# Side-chain swaps in an antibody Fv against a DUF4160 protein

The target is a bacterial DUF4160 domain-containing protein. The site spans two proline-containing loops, adjoining strand residues and a helical surface rich in charged side chains.

Target sequence: MPTVLRVGPYRFYFYSEEGKEPPHVHVEAGEKKAKYWITPVELQKNEGFRSGERREIEQILHQNLTSILSKWNEYFKINTD

Starting Fv: VH: QVQLQESGPGLVKPSETLSLTCTVSGFPVSDAVWHWVRQAPGKGLEWLGVISEFGYTFYNTPFTSRLTISVDTSKNQFSLKLSSVTAADTAVYYCARSKDGALLHWGQGTLVTVSS VL: EIVLTQSPDFQSVTPKEKVTITCRASQSLGSLLHWYQQKPDQSPKLLIKHASTLESGIPSRFSGSGSGTDFTLTINSLEAEDAATYYCQQNGGIPITFGQGTKLEIK

Predicted structure:
Amino acid sequence: MPTVLRVGPYRFYFYSEEGKEPPHVHVEAGEKKAKYWITPVELQKNEGFRSGERREIEQILHQNLTSILSKWNEYFKINTD
Amino acid sequence: QVQLQESGPGLVKPSETLSLTCTVSGFPVSDAVWHWVRQAPGKGLEWLGVISEFGYTFYNTPFTSRLTISVDTSKNQFSLKLSSVTAADTAVYYCARSKDGALLHWGQGTLVTVSS
Amino acid sequence: EIVLTQSPDFQSVTPKEKVTITCRASQSLGSLLHWYQQKPDQSPKLLIKHASTLESGIPSRFSGSGSGTDFTLTINSLEAEDAATYYCQQNGGIPITFGQGTKLEIK
């Protein structure tokens, strides 16, 4: 579960048992968690984040989208055969 | 039951701005991710761009300098503006909502003709 | 940009026959490929999501298969109403892209 990015209270990380899902990122802050698709950015699941927090999370995702996608490809798509 | 309806002028002069609105029914525009797709007459589908529930956008590469997608939560609408149009921009324009990467809900489409 | 190439571009088919349409991606998509039907003067309609999951309300004669770079849409007993153009679409990358389309006609 590598950390991809940390911004303020938010830790962004990858988690996928087989790496066969669409490109995505998990985010946590304390007990709050969410999952976002990133091609394009779309909330998939939210556990505890408020609307204001989700707005901040999306801003971070959009500002860092190229870097996050590059890291996803390095981590998961190298061995998809 | 999400319903999408495109509206706007069907005729636009070259060099002007094409402006379309998608009115969303049955779902808050602020709670989903919205797309514009177009189809030139007799041609295939071309993805234009997307706007997130908080107003962040991503545009297809050929359109990054000319395209603006925006949302108006008070009217439950999202919009497309395409500047400096030419005859190559003549197409049927569709608005759509994605779910899990697939475009599940589509508007009926509106033909925009670019002509003098 | 991920290019999707469909085959064939056009096919004339007899009712009740099996039809196979292919989509090939320029990069591996895993299962992130979707199929649409577009009848004349209508919006595209989602048929299959994530390579093989049939969308609710779509007849069971439609099925999808494949992963990685090679994907197939199958119509197992073509009906007259299936005359349409079919498109594949990927979200394995951004921008999202469509195949060029496959037009089916009824003989």
């Amino acid at each position: 579960m590598p950390t991809v990015l940390r911004v303020g209270p938010y830790r962004f990380y990858f988690y996928s048992e087989e790496g066969k899902e669409p490109p995505h990122v998990h985010v946590e802050a304390g007990e709050k968690k969410a999952k976002y698709w990133i091609t394009p950015v779309e909330l998939q699941k939210n556990e505890g984040f408020r609307s204001g927090e989700r707005r901040e999370i999306e801003q971070i995702l959009h500002q860092n989208l190229t870097s996050i996608l590059s890291k996803w490809n390095e981590y998961f798509k190298i061995n998809t055969d | 039951q999400v319903q999408l309806q495109e509206s706007g002028p069907g005729l636009v002069k070259p060099s002007e701005t094409l402006s379309l609105t998608c009115t969303v029914s049955g779902f808050p525009v602020s709670d989903a991710v919205w797309h514009w797709v177009r189809q030139a007459p007799g041609k295939g589908l071309e993805w234009l761009g997307v706007i997130s529930e908080f107003g962040y956008t991503f545009y297809n590469t050929p359109f990054t300098s000319r395209l603006t997608i925006s949302v108006d939560t008070s009217k439950n609408q999202f919009s497309l503006k395409l500047s400096s149009v030419t005859a190559a921009d003549t197409a049927v324009y569709y608005c759509a909502r994605s779910k899990d990467g697939a475009l599940l809900h589509w508007g009926q489409g509106t033909l925009v003709t670019v002509s003098s | 940009e991920i290019v999707l190439t469909q085959s064939p571009d056009f096919q004339s088919v007899t009712p009740k026959e099996k039809v196979t349409i292919t989509c090939r991606a320029s990069q591996s998509l895993g299962s992130l490929l979707h199929w649409y039907q577009q009848k004349p003067d209508q919006s595209p309609k989602l048929l299959i999501k994530h390579a093989s999951t049939l969308e609710s309300g779509i007849p069971s004669r439609f099925s999808g298969s494949g992963s990685g770079t090679d994907f197939t849409l199958t119509i197992n007993s073509l009906e007259a109403e299936d005359a349409a153009t079919y498109y594949c679409q990927q979200n394995g990358g951004i921008p999202i892209t469509f195949g060029q389309g496959t037009k089916l006609e009824i003989k």

All structures and binding outcomes here are computed predictions, not measurements. H: and L: mark the binder's heavy and light chains, each numbered sequentially, and target residues carry no prefix. Each variant is compared with the parent sequence, meaning the best design so far.

## H:Phe58→Ile/L:Asn91→Ser

Following these swaps, the complex is predicted to be more stable. H:Phe58 in CDR-H2 rests against Leu65, whereas the smaller isoleucine only grazes His62 and Leu65. In CDR-L3, L:Ser91 keeps the backbone hydrogen bond to Thr39. Elsewhere, the backbone of H:Phe54 gains a hydrogen bond to Glu58, which may help, though neither swap can take the credit alone. Both carry forward.

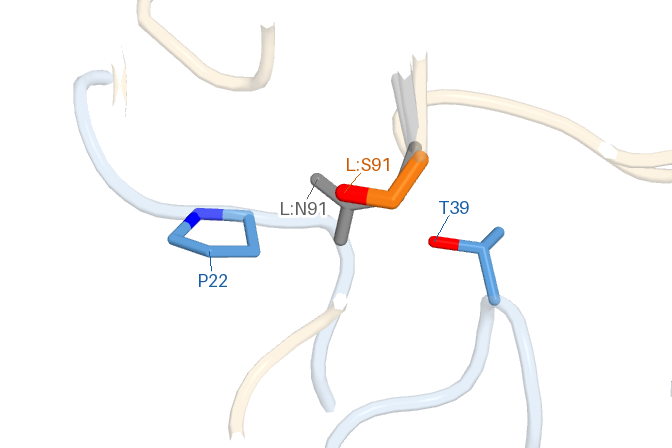
L:Asn91→Ser near Pro22 and Thr39, with the old side chain gray, the new one orange and target residues blue. Each close-up shows one of several predicted models, with close polar atoms joined by dashes; the description keeps to bonds found in a majority of the models.

## H:Glu53→Arg/L:Leu32→Glu

Applied to the parent sequence, this pair strongly disfavors predicted binding. In the parent, H:Glu53 sits near the like-charged Glu58, and L:Leu32 in CDR-L1 lies against Pro22 and Pro23. The variant yields no reliable pose. Arginine should relieve the repulsion, so a charge beside the prolines is a plausible culprit, but the effects cannot be separated.

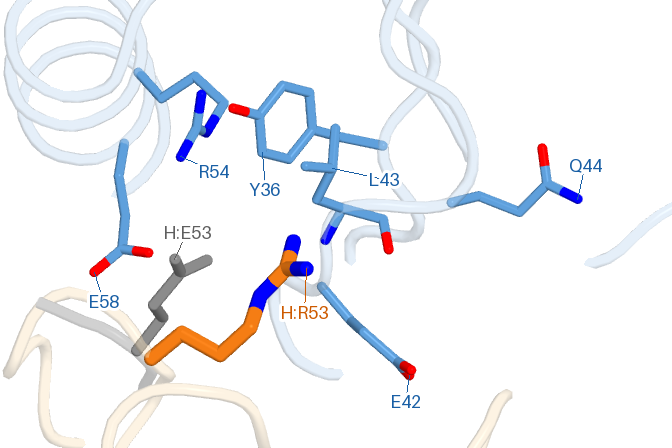
H:Glu53→Arg laid onto the parent's pose, near Glu42, Arg54 and Glu58.

## H:Phe54→Tyr/L:Leu32→Pro

This variant is expected to be a much worse binder, and its placement is uncertain. The parent's H:Phe54 lies along Arg54, Arg55 and Glu58, where an added hydroxyl might not fit. Proline replaces the leucine touching Pro22 and Pro23 and could distort CDR-L1. Either swap may be responsible.

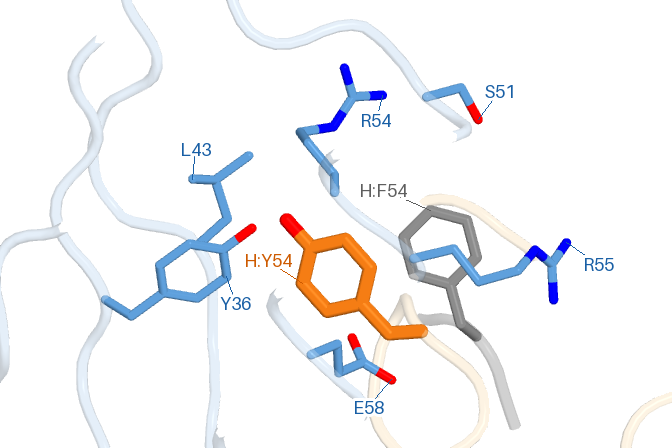
H:Phe54→Tyr laid onto the parent's pose, near Arg54, Arg55 and Glu58.

## H:Gly101→Ala/L:Ser91→Asn

After these swaps, the modelled binder holds the target more tightly than the parent sequence does. H:Gly101 in CDR-H3 only brushes Glu42, while alanine adds a methyl group and meets Trp37. The restored L:Asn91 keeps its backbone hydrogen bond to Thr39 and adds one to that residue's backbone.

Nearby, H:Ser98 gains a hydrogen bond to Glu42, and L:His50 settles against Trp37. H:Asp100 loses its hydrogen bond to Trp37 but also escapes the like charge of Glu42. The gain may reflect this whole rearrangement, and both swaps are kept.

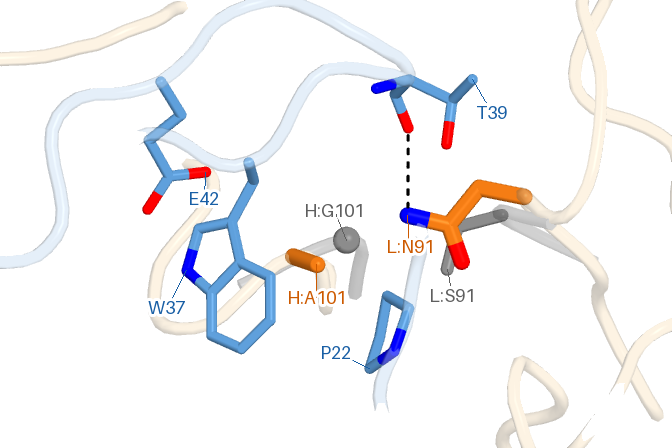
L:Ser91→Asn and H:Gly101→Ala with Pro22, Trp37, Thr39 and Glu42.

## L:Leu32→Ala

Following this single swap, the computed complex is far more stable. Leucine contacts Pro22 and Pro23, while alanine retains only Pro22. The contacts alone don't explain such a large gain, though a small nonpolar side chain may fit more easily against this stiff stretch of loop. L:Ala32 joins the parent sequence.

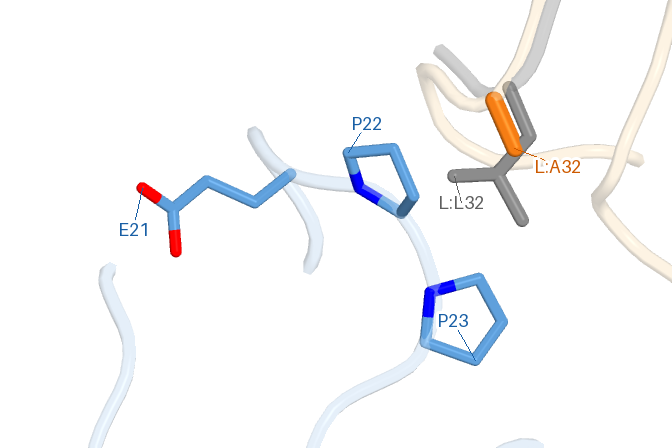
L:Leu32→Ala beside Glu21, Pro22 and Pro23.

## H:Asp100→Asn

Applied to the parent sequence, this swap is predicted to be binding-neutral. Both residues hydrogen-bond to Glu42 through their backbone, which probably explains why removing the charge matters little. The parent keeps aspartate.

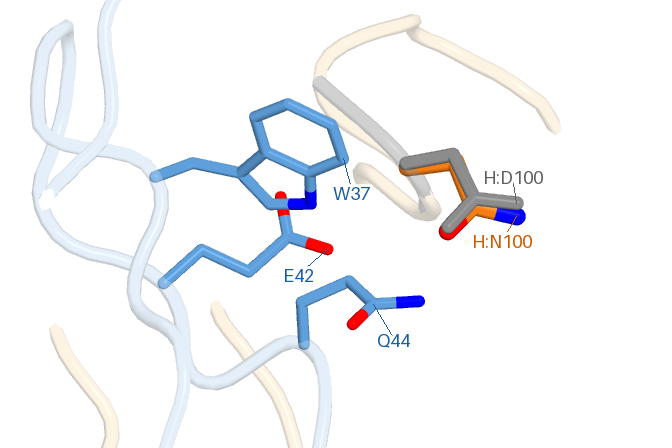
H:Asp100→Asn with Trp37, Glu42 and Gln44.

## L:Ser28→Thr

The prediction marks this as probably a neutral change. The CDR-L1 serine has no consistent target contact, while threonine reaches Lys77. Meanwhile, H:Tyr56 loses its packing against Glu58. The changes may offset each other or simply be minor, and the swap is not kept.

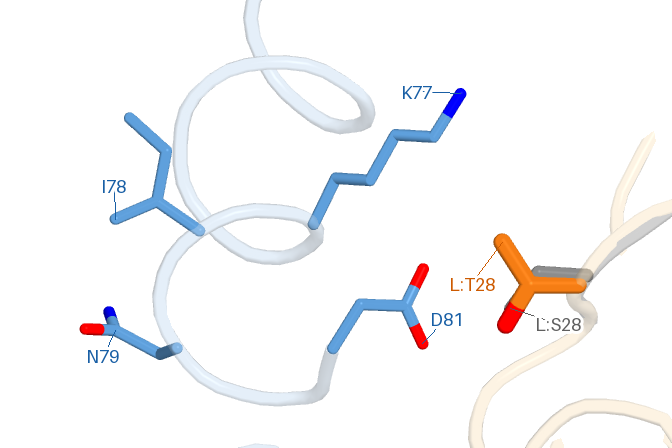
L:Ser28→Thr near Lys77, Ile78, Asn79 and Asp81.

## H:Lys99→Glu/H:Asp100→Asn

After these CDR-H3 swaps, the binder is expected to hold on more loosely than the parent sequence. H:Glu99 skims Glu42 as the lysine does, and H:Asn100 keeps the backbone bond. L:Ser31 gains a hydrogen bond to the Glu21 backbone, while L:Asn91 loses packing against Thr39. Since H:Asp100→Asn alone is neutral, the charge reversal is the likely cause, perhaps through repulsion from Glu42.

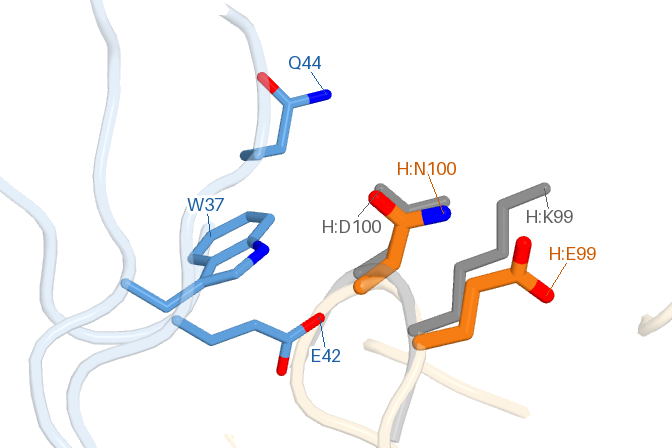
H:Lys99→Glu and H:Asp100→Asn with Trp37, Glu42 and Gln44.

## H:Val50→Leu

Following this CDR-H2 swap, the modelled complex is less stable. Leucine touches Pro40 as valine does, but H:His35 loses its contact with that proline, and H:Tyr56 loses Glu58 and Gln59. The longer side chain may push its neighbours off the target, and valine stays.

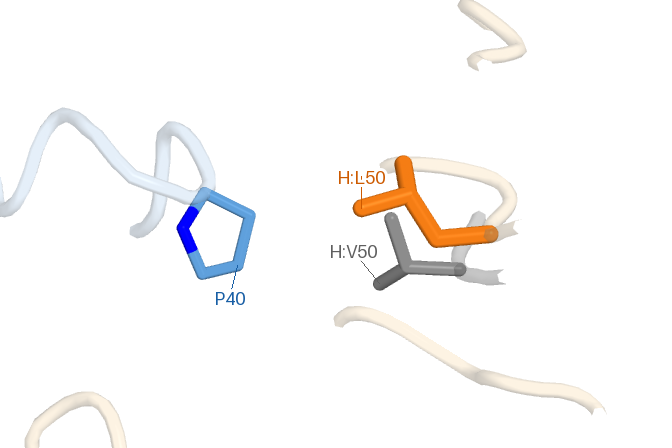
H:Val50→Leu beside Pro40.

## L:Gly92→Glu/L:Gly93→His

In the parent sequence, this pair is computed to disfavor binding strongly. Both CDR-L3 glycines lightly touch Thr39 and Leu69, and L:Gly92 also grazes Pro23. No dependable pose emerges for the variant. Added bulk, added charge or the loss of glycine's backbone freedom could each contribute.

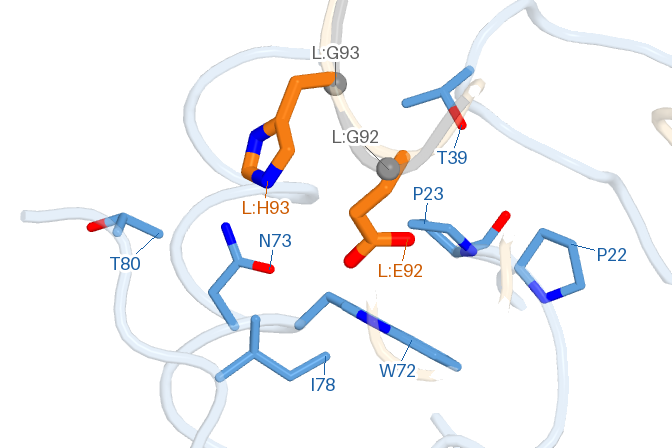
L:Gly92→Glu and L:Gly93→His laid onto the parent's pose, near Pro23, Thr39, Trp72 and Asn73.

## H:Val50→Pro

This swap is probably neutral for predicted binding. Proline preserves the contact with Pro40, which L:Ile94 and L:Ile96 now also meet. H:Glu53 is no longer close to Glu58, but H:Phe54 loses its backbone hydrogen bond there. A compact nonpolar residue seems sufficient, and the parent is unchanged.

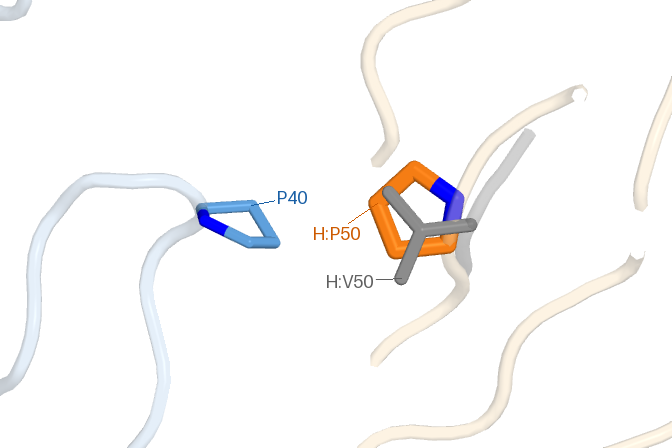
H:Val50→Pro beside Pro40.

## H:Ala101→Trp

After this swap, the binder's predicted hold is far looser than that of the parent sequence. Alanine fits against Pro22 and Trp37, whereas the tryptophan variant cannot be placed with confidence. The indole is probably too large for that space.

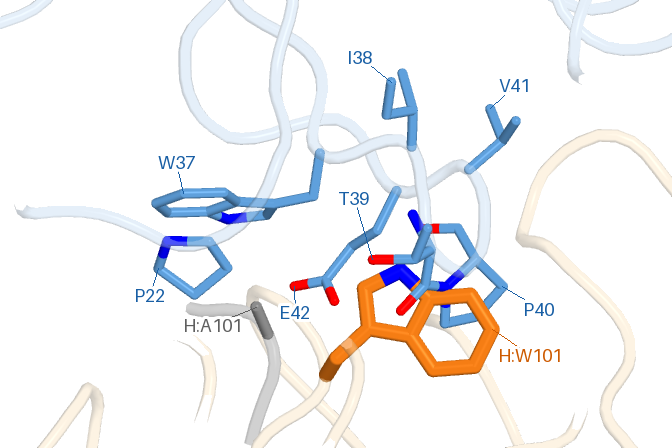
H:Ala101→Trp laid onto the parent's pose, near Pro22, Trp37, Thr39 and Glu42.

## H:Ala101→Gly

Following this reversion, the complex is predicted to be about equally stable. Glycine gives up Pro22 and Trp37 and only brushes Glu42. H:Asp100 packs against and hydrogen-bonds to Trp37, but again approaches the charge of Glu42. The H:Ser98 bond to Glu42 disappears, as do the contacts of L:Ser31 with Lys20 and L:His50 with Pro22.

Alanine stays, although its methyl appears dispensable. This hints that L:Asn91 mattered in the earlier pairing, but the background has since changed.

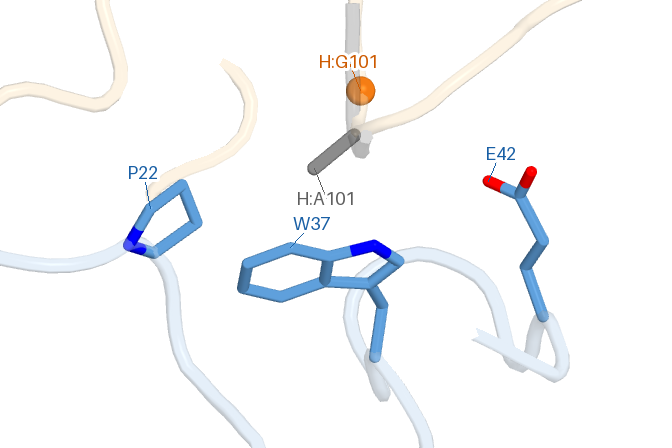
H:Ala101→Gly with Pro22, Trp37 and Glu42.

## H:Val50→Glu

Applied to the parent sequence, this swap heavily disfavors modelled binding and leaves no trustworthy pose. Valine offers Pro40 a nonpolar surface. Glutamate is longer and would probably bury a charge there, which fits the tolerance for proline and the milder penalty for leucine.

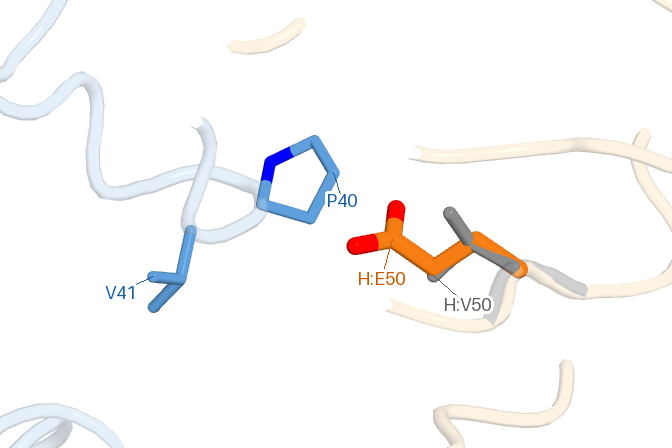
H:Val50→Glu laid onto the parent's pose, near Pro40 and Val41.

## H:Ser98→Asn/L:Gly92→Tyr

By prediction, this variant is probably a worse binder. H:Asn98 keeps serine's hydrogen bond to Glu42 and adds packing against Pro40 and Glu42. Where glycine makes only glancing contact, L:Tyr92 meets Pro23, Trp72, Asn73 and Ile78 and hydrogen-bonds to Asn73. However, L:Asn91 loses its packing against Thr39. The contacts don't readily explain the decline, though strain from either larger residue might. Neither swap is kept.

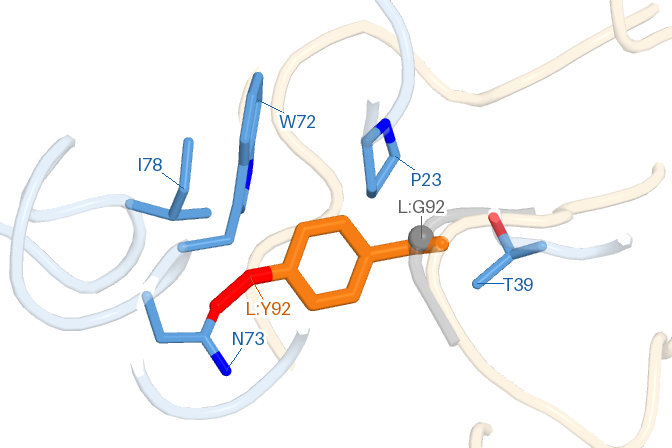
L:Gly92→Tyr with Pro23, Thr39, Trp72, Asn73 and Ile78.

## The best design and what the predictions favor

The best design carries H:Phe58→Ile/H:Gly101→Ala/L:Leu32→Ala and is predicted to bind far better than the start.

Its sequence: VH: QVQLQESGPGLVKPSETLSLTCTVSGFPVSDAVWHWVRQAPGKGLEWLGVISEFGYTIYNTPFTSRLTISVDTSKNQFSLKLSSVTAADTAVYYCARSKDAALLHWGQGTLVTVSS VL: EIVLTQSPDFQSVTPKEKVTITCRASQSLGSALHWYQQKPDQSPKLLIKHASTLESGIPSRFSGSGSGTDFTLTINSLEAEDAATYYCQQNGGIPITFGQGTKLEIK

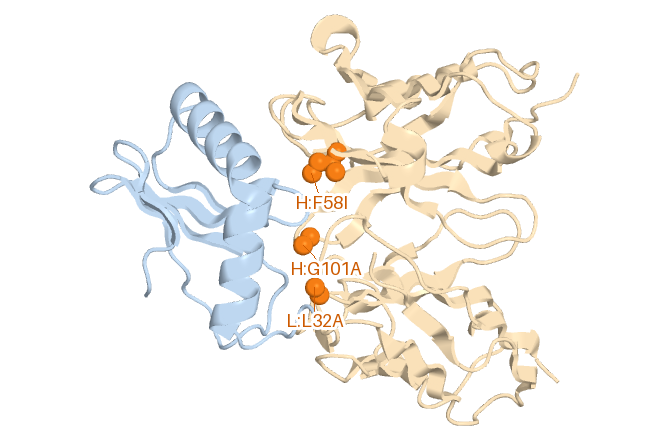
The whole final complex, with the target pale blue, the binder pale orange and side chains that differ from the start as orange spheres.

In the modelled interface, the aromatic H:Phe54 and H:Tyr56 cover the helix from Arg54 to His62, while H:Ser52 hydrogen-bonds to Glu58 and H:Glu53 forms a salt bridge with Arg54. Hydrogen bonds also link H:Ser98 and the H:Asp100 backbone to Glu42, and L:Asn91 to Thr39.

Around the target's prolines, the predictions favor compact, nonpolar residues: alanine at L:32 against Pro22, valine or proline at H:50 against Pro40, and alanine or glycine at H:101 near Trp37. They disfavor a longer or acidic side chain at H:50, a bulky ring at H:101 and probably an acid at H:99. Keeping H:Phe54 and the glycines at L:92 and L:93 also looks safer, although that evidence comes only from paired swaps.